# An Antibody Fv on an Adaptin-like Domain: Reading the Interface One Mutation at a Time

## The target and its site

The target is a clathrin/coatomer adaptor adaptin-like N-terminal domain-containing protein from lettuce, *Lactuca sativa*; the sequence shown may be only one domain of it. Proteins of this family help to assemble the coats of transport vesicles.

Target sequence: MPYAALKAREYLDKPAIHETMVKVSAYLLGEYSHLLARRPGCSPKDIFVIIHEKLPTVSTPTISILLSTYAKILMHSQPPDPELQNQIWAIFSKYETCIDTEIQQRAVQLFIFNSTLAKILNF

The binder is an antibody Fv, a heavy-chain variable domain (HC) paired with a light-chain variable domain (LC). Binder residues carry the prefix HC or LC, residues without a prefix belong to the target, and numbering runs sequentially along each chain.

Starting design: VH: QVHLQQSGAELLRPGTSVKMSCKASGYTFTGYYIGWTKQRPGHGLEWIGDIYPKSGSTNYNEKFKGKATLTADKSSSTAYMQFSSLTSEDSAIYYCARELNIDDPDDPNEYWGQGTSVTVSS VL: DIILTQDELSNPVTSGESVSISCRSSKSLLEPDGKIFLNWFLQRPGQSPQLLIYLASNRVSGVSDRFSGSGSGTDFTLEISRVKAEDVGVYYCQQDGAYPLTFGGGTKLEIK

Co-folded model of the target and the binder:
Amino acid sequence: MPYAALKAREYLDKPAIHETMVKVSAYLLGEYSHLLARRPGCSPKDIFVIIHEKLPTVSTPTISILLSTYAKILMHSQPPDPELQNQIWAIFSKYETCIDTEIQQRAVQLFIFNSTLAKILNF
Amino acid sequence: QVHLQQSGAELLRPGTSVKMSCKASGYTFTGYYIGWTKQRPGHGLEWIGDIYPKSGSTNYNEKFKGKATLTADKSSSTAYMQFSSLTSEDSAIYYCARELNIDDPDDPNEYWGQGTSVTVSS
Amino acid sequence: DIILTQDELSNPVTSGESVSISCRSSKSLLEPDGKIFLNWFLQRPGQSPQLLIYLASNRVSGVSDRFSGSGSGTDFTLEISRVKAEDVGVYYCQQDGAYPLTFGGGTKLEIK
Repeated sequence: MPYAALKAREYLDKPAIHETMVKVSAYLLGEYSHLLARRPGCSPKDIFVIIHEKLPTVSTPTISILLSTYAKILMHSQPPDPELQNQIWAIFSKYETCIDTEIQQRAVQLFIFNSTLAKILNF
Repeated sequence: QVHLQQSGAELLRPGTSVKMSCKASGYTFTGYYIGWTKQRPGHGLEWIGDIYPKSGSTNYNEKFKGKATLTADKSSSTAYMQFSSLTSEDSAIYYCARELNIDDPDDPNEYWGQGTSVTVSS
Repeated sequence: DIILTQDELSNPVTSGESVSISCRSSKSLLEPDGKIFLNWFLQRPGQSPQLLIYLASNRVSGVSDRFSGSGSGTDFTLEISRVKAEDVGVYYCQQDGAYPLTFGGGTKLEIK
């Protein structure tokens, strides 16, 4: 599945990408991007940025998938970048009517993990 | 064409900080990682970290977390590295590099600056 | 962290001879897409490192065809044919497929 995530990342660089492909690419990157070999533009923040650039161009059902991807990016980031975390939380707050129950529960889990992790790492 | 011009040599006292610069030209600054590498005499190359100027994303070698701070200024195409709480172990040549992007269709290469010599004397 | 180990050259090198420089990785550098994230650099005396080979075997544009990289998994070799005075320096292998990026300890090439 890391190969599929790499292809998904490449696809998001295309200038005229179909909304269905934004959906599939975001899903794959959320699930598998943390397993990619290092490449320019494939860090958690880089993947967030390229996906988020597509958000104004897609419909509400696709936005919900993108928000789920953002939650997964945070869950797989250890330790999470505080700037990225704050940015994603602000987005969740803005789109709270588009977030399903699983995303809300996941955001709570990330908040708990982040607080615990900060104590352990003495960051 | 691709050129990385680093700031000049520094002579510093222990316990102080230094901020060195790496000015990039000849390419799209935001499209590549800028990495930083330490070289002490008689020692090899030791990667410190990199920064992706488009997103501001940084990656640090754990050995240098809390010691090195990487930033980038997109408007001037300049990357910076700040070292804090200097000791004699920080005396070295520090290189910046435009790190290899294997997906670059035109220029799969890595370009290094000339190095900044830092000397920390007691 | 991925540890890269380079051996010293066992014999002095005579100009015009061929030499092999080895690099061993503590972990496979082969990724599922078939790419091998191992690079070779040369640092000539008084100069910055210069990339010679990327992805184990690809020569950078402008690098002499006397340089050839090979290997897979954990064992890698840089071959230098018809060694010249300009080849003198320290050769480093480096992996860039995982953070932190790591270098081998270097292999010094000297001409007899």

Every structure and every binding effect described here is computed; none has been measured. Whether any of these designs really binds is unknown.

The site centres on a loop, A37 to S43, that joins two helices. Its most prominent features are two neighbouring arginines, R38 and R39, followed by P40 and G41, which offer a small, largely uncharged surface. The helix after the loop brings K45 and D46, one basic and one acidic.

In the starting model, HC D50 and HC E99 form salt bridges with R38, while HC D103 and LC D33 do the same with R39. HC Y33 packs on P40 and hydrogen-bonds to D46. The light chain surrounds R38 with CDR-L3 and reaches A37 with CDR-L1. One feature looks awkward: LC K35 sits near R39, which has the same charge.

Each trial changes the incumbent, the best design so far, and is compared with it. The starting design is the first incumbent.

## CDR-H3 and the light-chain loops around the arginines

Trial 1 makes the mutation HC D103N. In CDR-H3, D103 forms a salt bridge with R39, although it also lies near E10, a residue of like charge. The mutation is predicted to destabilize the complex, and the incumbent stays. The variant has no reliable modelled pose, so the contacts of N103 cannot be described. A likely reason is the loss of negative charge: asparagine is close in size to aspartate but cannot form a salt bridge with R39.

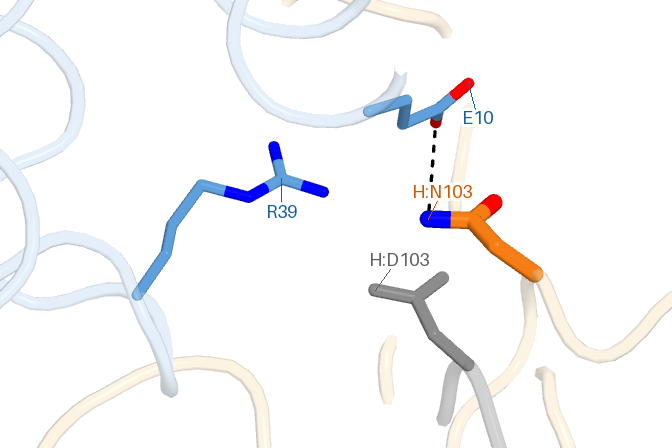
Close-up of HC D103N with target residues E10 and R39; the old side chain is gray, the new one orange and the target's residues blue. Each close-up shows one of several predicted models, with close polar atoms joined by dashes; only those that persist from model to model count as bonds in the text.

Trial 2 turns to CDR-L3 with LC Y99I. The tyrosine packs on R38 and hydrogen-bonds to it. Predicted affinity decreases, and the mutation is not kept. Again the model gives no dependable pose for the variant. Isoleucine is greasy but has neither an aromatic ring nor a hydroxyl, so it probably cannot replace what tyrosine offers the arginine.

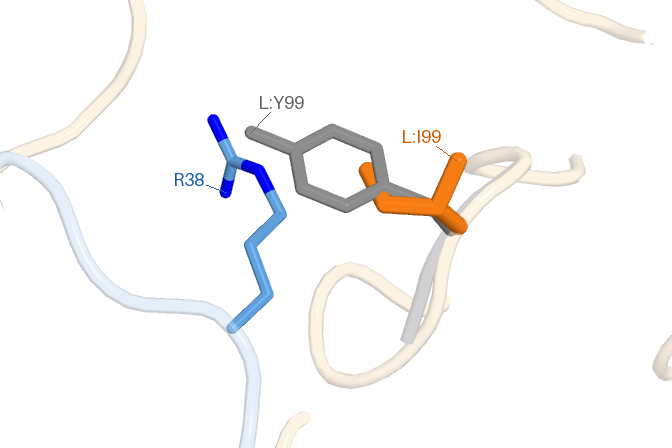
Close-up of LC Y99I, with the variant laid onto the earlier design's pose, and target residue R38.

Trial 3 is LC F37Y, in CDR-L1. The phenylalanine packs on A37 and makes no polar contact. The tyrosine outperforms it in silico by a large margin, and LC F37Y is carried forward in the new incumbent. Y37 still packs on A37, now also packs on R38, and hydrogen-bonds to R39 and to the backbone of A37. Nearby, LC P32 comes to pack on H34. The two side chains differ only by a hydroxyl, so the new polar contacts are the probable source of the predicted gain.

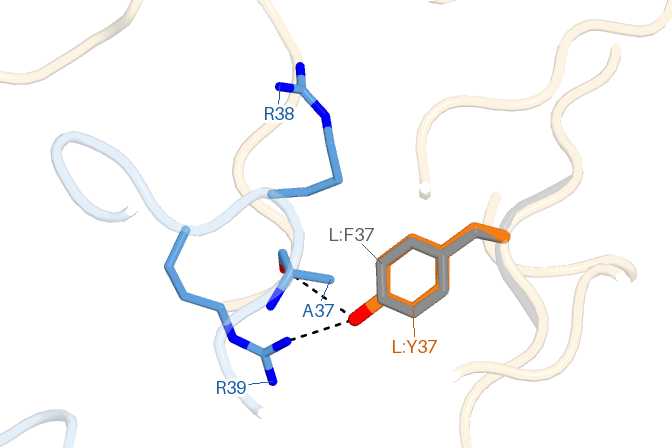
Close-up of LC F37Y, with the old binder laid onto the new pose, and target residues A37, R38 and R39.

Trial 4 tests LC D96N in CDR-L3. D96 packs on R38 and hydrogen-bonds to it through its own backbone, not its side chain. Predicted binding is essentially unchanged, so the incumbent stays. N96 keeps both contacts, while HC Y33 loses its packing on G41. The mutation probably matters little because the hydrogen bond comes from the backbone, which both residues share.

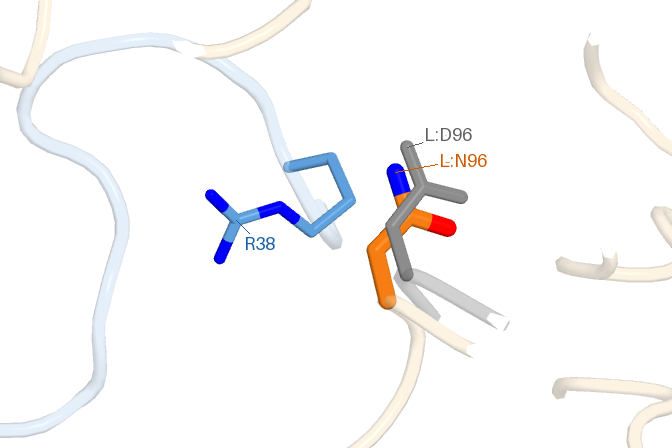
Close-up of LC D96N with target residue R38.

## CDR-H2 and the neighbouring part of CDR-L1

Trial 5 replaces a small residue with a long, charged one: HC S57R. In CDR-H2 of the incumbent, S57 hydrogen-bonds to D46. The mutation is predicted to be strongly harmful and is dropped. On charge alone, an arginine near D46 might look attractive, but no trustworthy pose emerges. The much larger side chain may simply not fit where serine does.

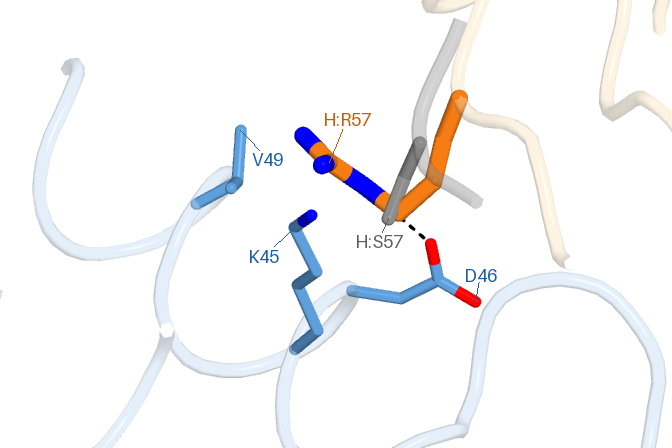
Close-up of HC S57R with target residues K45, D46 and V49.

Trial 6 is LC P32F, which puts a large aromatic ring in place of the proline that packs on H34. It is predicted to destabilize the complex severely, and the incumbent remains. The pose is too uncertain to show where F32 would go. Size is a plausible cause, since phenylalanine needs more room than proline, but the model cannot confirm it.

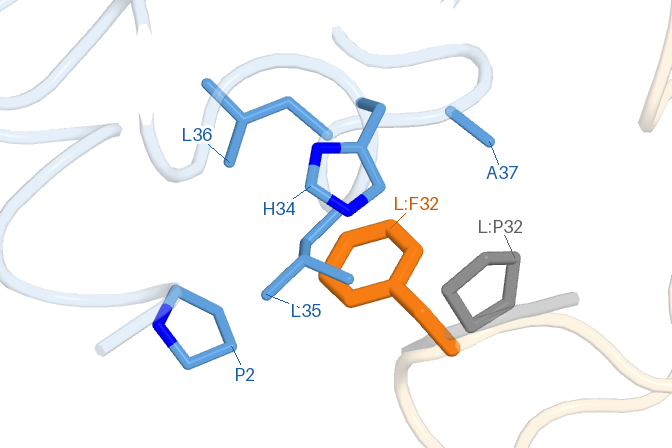
Close-up of LC P32F, with the variant laid onto the earlier design's pose, and target residues P2, H34, L35, L36 and A37.

Trial 7 is HC Y52S. This CDR-H2 tyrosine packs on P40, G41 and D46. The serine variant underperforms the incumbent in silico by a wide margin and is discarded. Its pose cannot be modelled with confidence. The probable reason is lost surface: serine is too small to cover what the tyrosine ring covers.

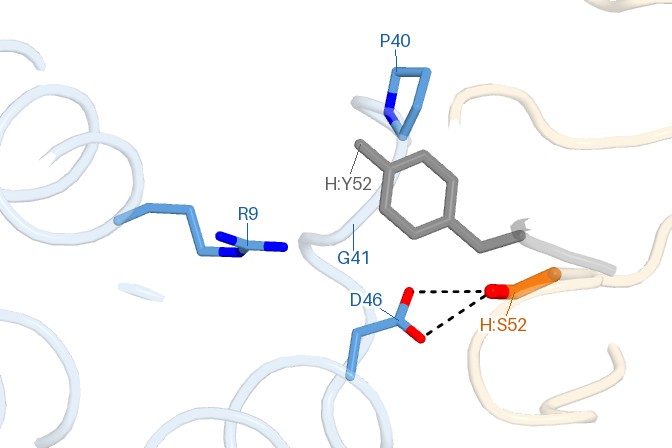
Close-up of HC Y52S with target residues R9, P40, G41 and D46.

Trial 8 visits the same position with HC Y52F, which keeps the ring and removes only the hydroxyl from the residue resting on P40, G41 and D46. The change is predicted to be harmless, with no real gain or loss, and the incumbent keeps its tyrosine. F52 still packs on P40 and G41, though no longer on D46. Set beside the serine variant, this suggests that the aromatic ring matters here and the hydroxyl contributes little.

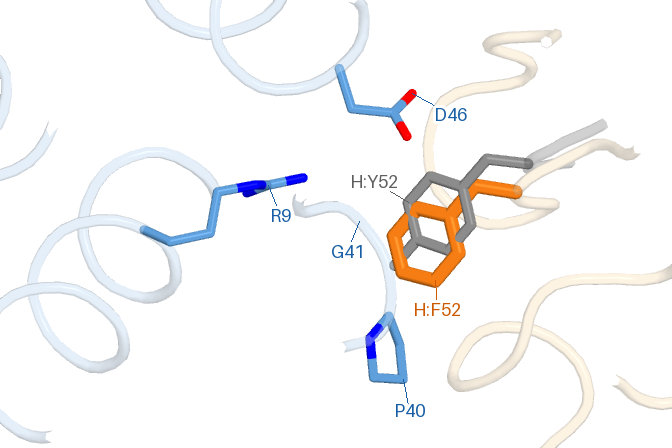
Close-up of HC Y52F with target residues R9, P40, G41 and D46.

## CDR-L3 and CDR-H2 on either side of the loop

Trial 9 is LC G97D. G97 lies in CDR-L3 and makes only slight contact with A37 and R38. Predicted binding is greatly reduced, and the glycine stays. D97 settles into no lasting contact with the target, despite the arginine nearby. Around it, LC P32 no longer packs on H34, and LC Y37 loses its hydrogen bond to the backbone of A37. Perhaps the added side chain disturbs a place that suits only a glycine, with the cost appearing in its neighbours.

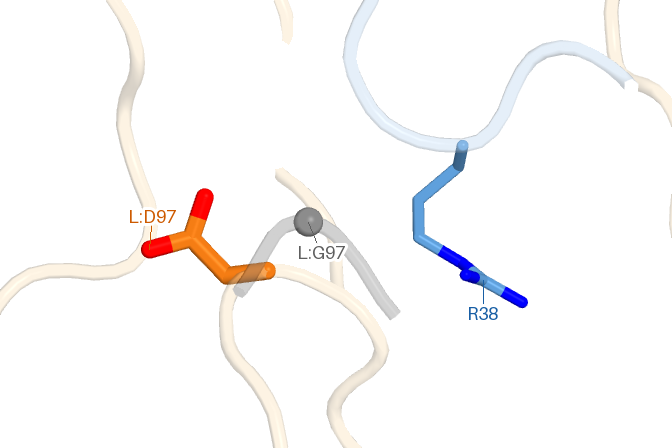
Close-up of LC G97D with target residue R38.

Trial 10 is HC S55Y, in CDR-H2. The serine makes a single hydrogen bond, to D46. The mutation is predicted to stabilize the complex, a plain improvement, and HC S55Y joins LC F37Y in the new incumbent. Y55 hydrogen-bonds to R9 and D13 and packs on D13, D46, V49 and I50. In exchange, HC Y33 gives up its packing on G41 and a hydrogen bond to S43. Tyrosine probably suits this spot because it combines a broad ring for the helix surfaces with a hydroxyl for their charged residues.

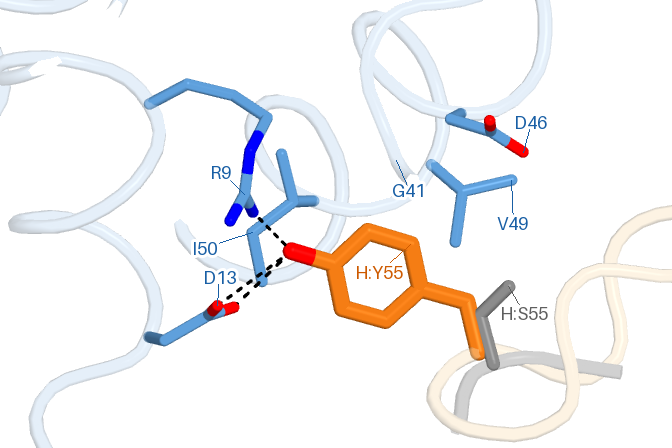
Close-up of HC S55Y with target residues R9, D13, G41, D46, V49 and I50.

Trial 11 returns to the neighbouring tyrosine with HC Y52R. Y52 still packs on P40, G41 and D46 in the new incumbent. The arginine is predicted to be very harmful and is rejected. R52 does form a salt bridge with D13, but it also lies close to R9, which carries the same charge, and the whole pose shifts. The new salt bridge apparently does not make up for the lost aromatic packing, in keeping with the serine and phenylalanine variants.

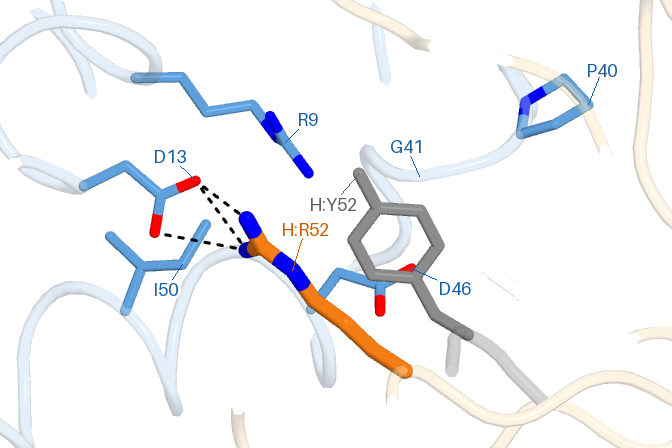
Close-up of HC Y52R with target residues R9, D13, P40, G41, D46 and I50.

## The CDR loops around P40, K45 and R38

Trial 12 is HC N101D, in CDR-H3, where N101 packs on P40. Predicted affinity hardly moves, and the incumbent stands. D101 packs on P40 just as N101 does. Proline is uncharged, so a contact of this kind should depend little on whether its partner carries a charge.

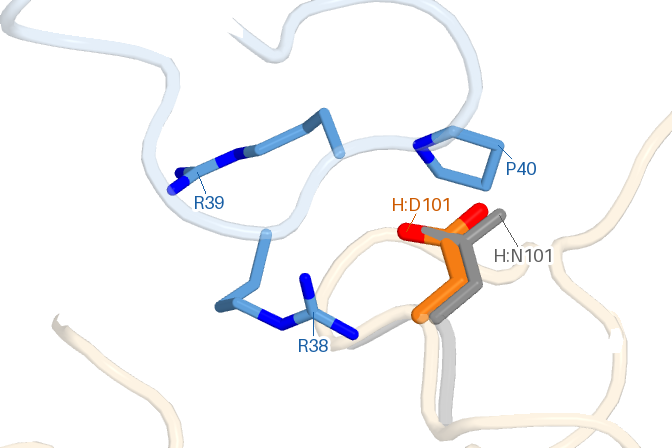
Close-up of HC N101D with target residues R38, R39 and P40.

Trial 13 makes a smaller change, HC T58S. In CDR-H2, T58 hydrogen-bonds to K45 through its backbone. The serine performs about as well as the threonine in silico, and the incumbent is kept. S58 makes the same backbone hydrogen bond. The methyl group that is removed has no recorded role at the interface, which fits the neutral result.

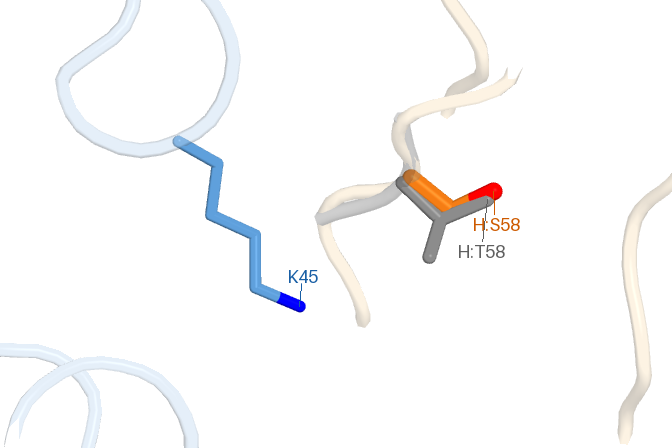
Close-up of HC T58S with target residue K45.

Trial 14 is LC Y99F, at the CDR-L3 position where isoleucine was tried earlier. In the current incumbent, Y99 hydrogen-bonds to R38 and packs on S43. Predicted binding is reduced, and the tyrosine stays. F99 still packs on S43 but has lost the hydrogen bond to R38, and LC Y37 loses both its packing on A37 and its hydrogen bond to that residue's backbone. Because the ring is retained, the missing hydroxyl is the likeliest cause.

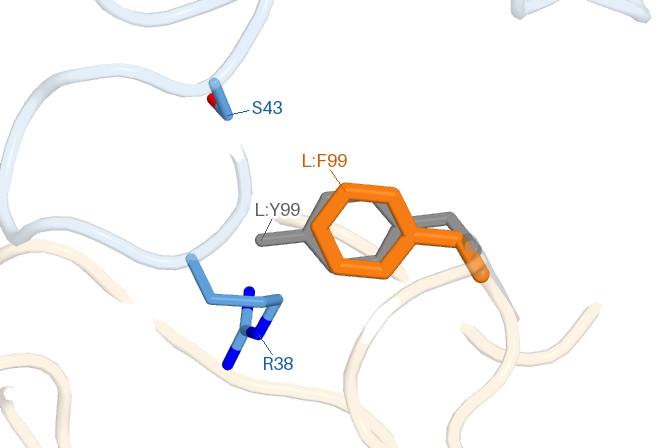
Close-up of LC Y99F with target residues R38 and S43.

Trial 15 is HC S57G, which removes the side chain that hydrogen-bonds to D46. It is predicted to destabilize the complex by a large amount, so the serine remains. G57 has only a faint contact with D46. HC Y52 stops packing on D46, HC Y33 loses a hydrogen bond to the backbone of G41, and HC E62 moves near D81, a like charge. Glycine has no hydroxyl with which to replace the serine's hydrogen bond, which probably accounts for part of the loss.

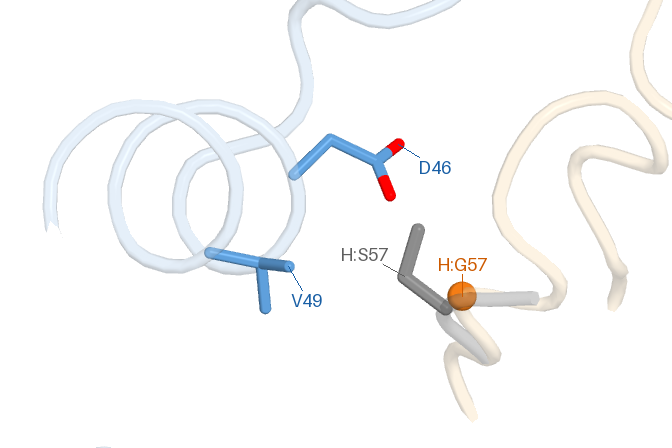
Close-up of HC S57G with target residues D46 and V49.

Trial 16 repeats LC G97D, this time in the incumbent that carries HC S55Y. The glycine still only grazes A37 and R38. The aspartate again proves strongly harmful by prediction and is not adopted. D97 finds no stable target contact. HC Y55 gains packing on R9, but LC P32 leaves H34, LC D33 leaves L35, and LC Y37 loses its hydrogen bond to the backbone of A37. The similar result in two backgrounds suggests that the problem lies at the position itself.

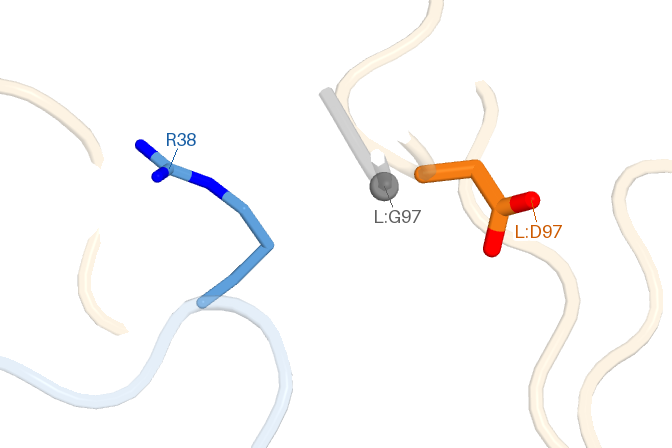
Close-up of LC G97D, in the incumbent carrying HC S55Y, with target residue R38.

Trial 17 is LC G97M, which tries an uncharged side chain in place of the same lightly touching glycine. It is predicted to be harmful, though less drastically than the aspartate, and the incumbent stays. M97 just reaches A37. Packing is lost between HC Y33 and D46, LC P32 and H34, and LC D33 and L35. Since a neutral residue also fails to help, charge alone cannot explain the preference for glycine; added bulk may be the shared difficulty.

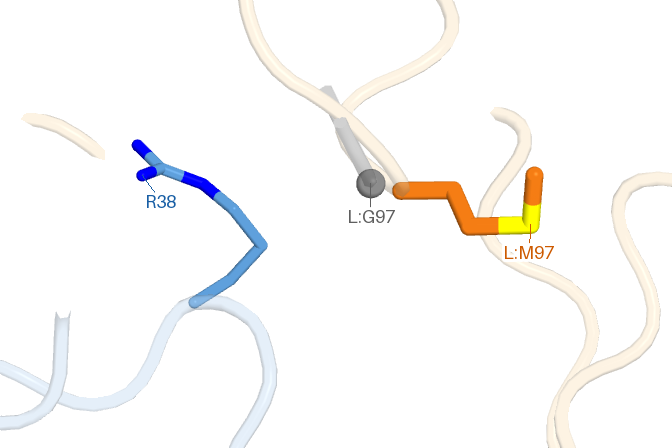
Close-up of LC G97M with target residue R38.

## The final interface

The best design overall is the starting antibody with LC F37Y/HC S55Y. It is predicted to bind far better than the start, and its modelled interface is confident.

Final design: VH: QVHLQQSGAELLRPGTSVKMSCKASGYTFTGYYIGWTKQRPGHGLEWIGDIYPKYGSTNYNEKFKGKATLTADKSSSTAYMQFSSLTSEDSAIYYCARELNIDDPDDPNEYWGQGTSVTVSS VL: DIILTQDELSNPVTSGESVSISCRSSKSLLEPDGKIYLNWFLQRPGQSPQLLIYLASNRVSGVSDRFSGSGSGTDFTLEISRVKAEDVGVYYCQQDGAYPLTFGGGTKLEIK

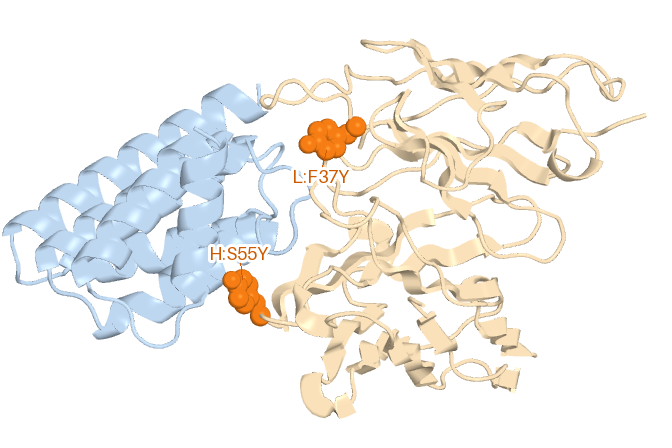
The whole final complex, with the target in pale blue, the binder in pale orange, and the side chains that differ from the start as orange spheres.

## What this target wants from a binder

The predictions favor a binder that answers the two arginines with both negative charge and tyrosine hydroxyls. For R39, an aspartate at HC 103 is favored over its neutral counterpart, and a tyrosine at LC 37 is strongly favored over phenylalanine. For R38, tyrosine at LC 99 is preferred: isoleucine and phenylalanine both do worse. HC D50 and HC E99 also form salt bridges with R38 in the final model, but neither was varied, so their importance is presumed from charge alone.

Along P40, G41 and the helices, aromatic side chains are favored in CDR-H2. HC 52 needs a ring, with tyrosine and phenylalanine about equal, while serine and arginine fare much worse. At HC 55, tyrosine is favored over serine, as it reaches R9, D13, D46, V49 and I50. HC 57, by contrast, favors a small side chain with a hydroxyl beside D46: both the larger arginine and the bare glycine are strongly disfavored.

Some positions tolerate conservative changes. LC D96N, HC N101D and HC T58S all leave the predicted binding about the same, and in each case the listed contact of the mutated residue survives.

The predictions advise against adding a side chain at LC 97, where aspartate and methionine both do harm, and against a bulky phenylalanine at LC 32, although the reason there is less certain. They also warn against trusting charge by itself: an arginine near D13 or D46 looks sensible on paper, yet it does badly at both HC 52 and HC 57. LC K35, close to R39 and alike in charge, remains an untested weak point.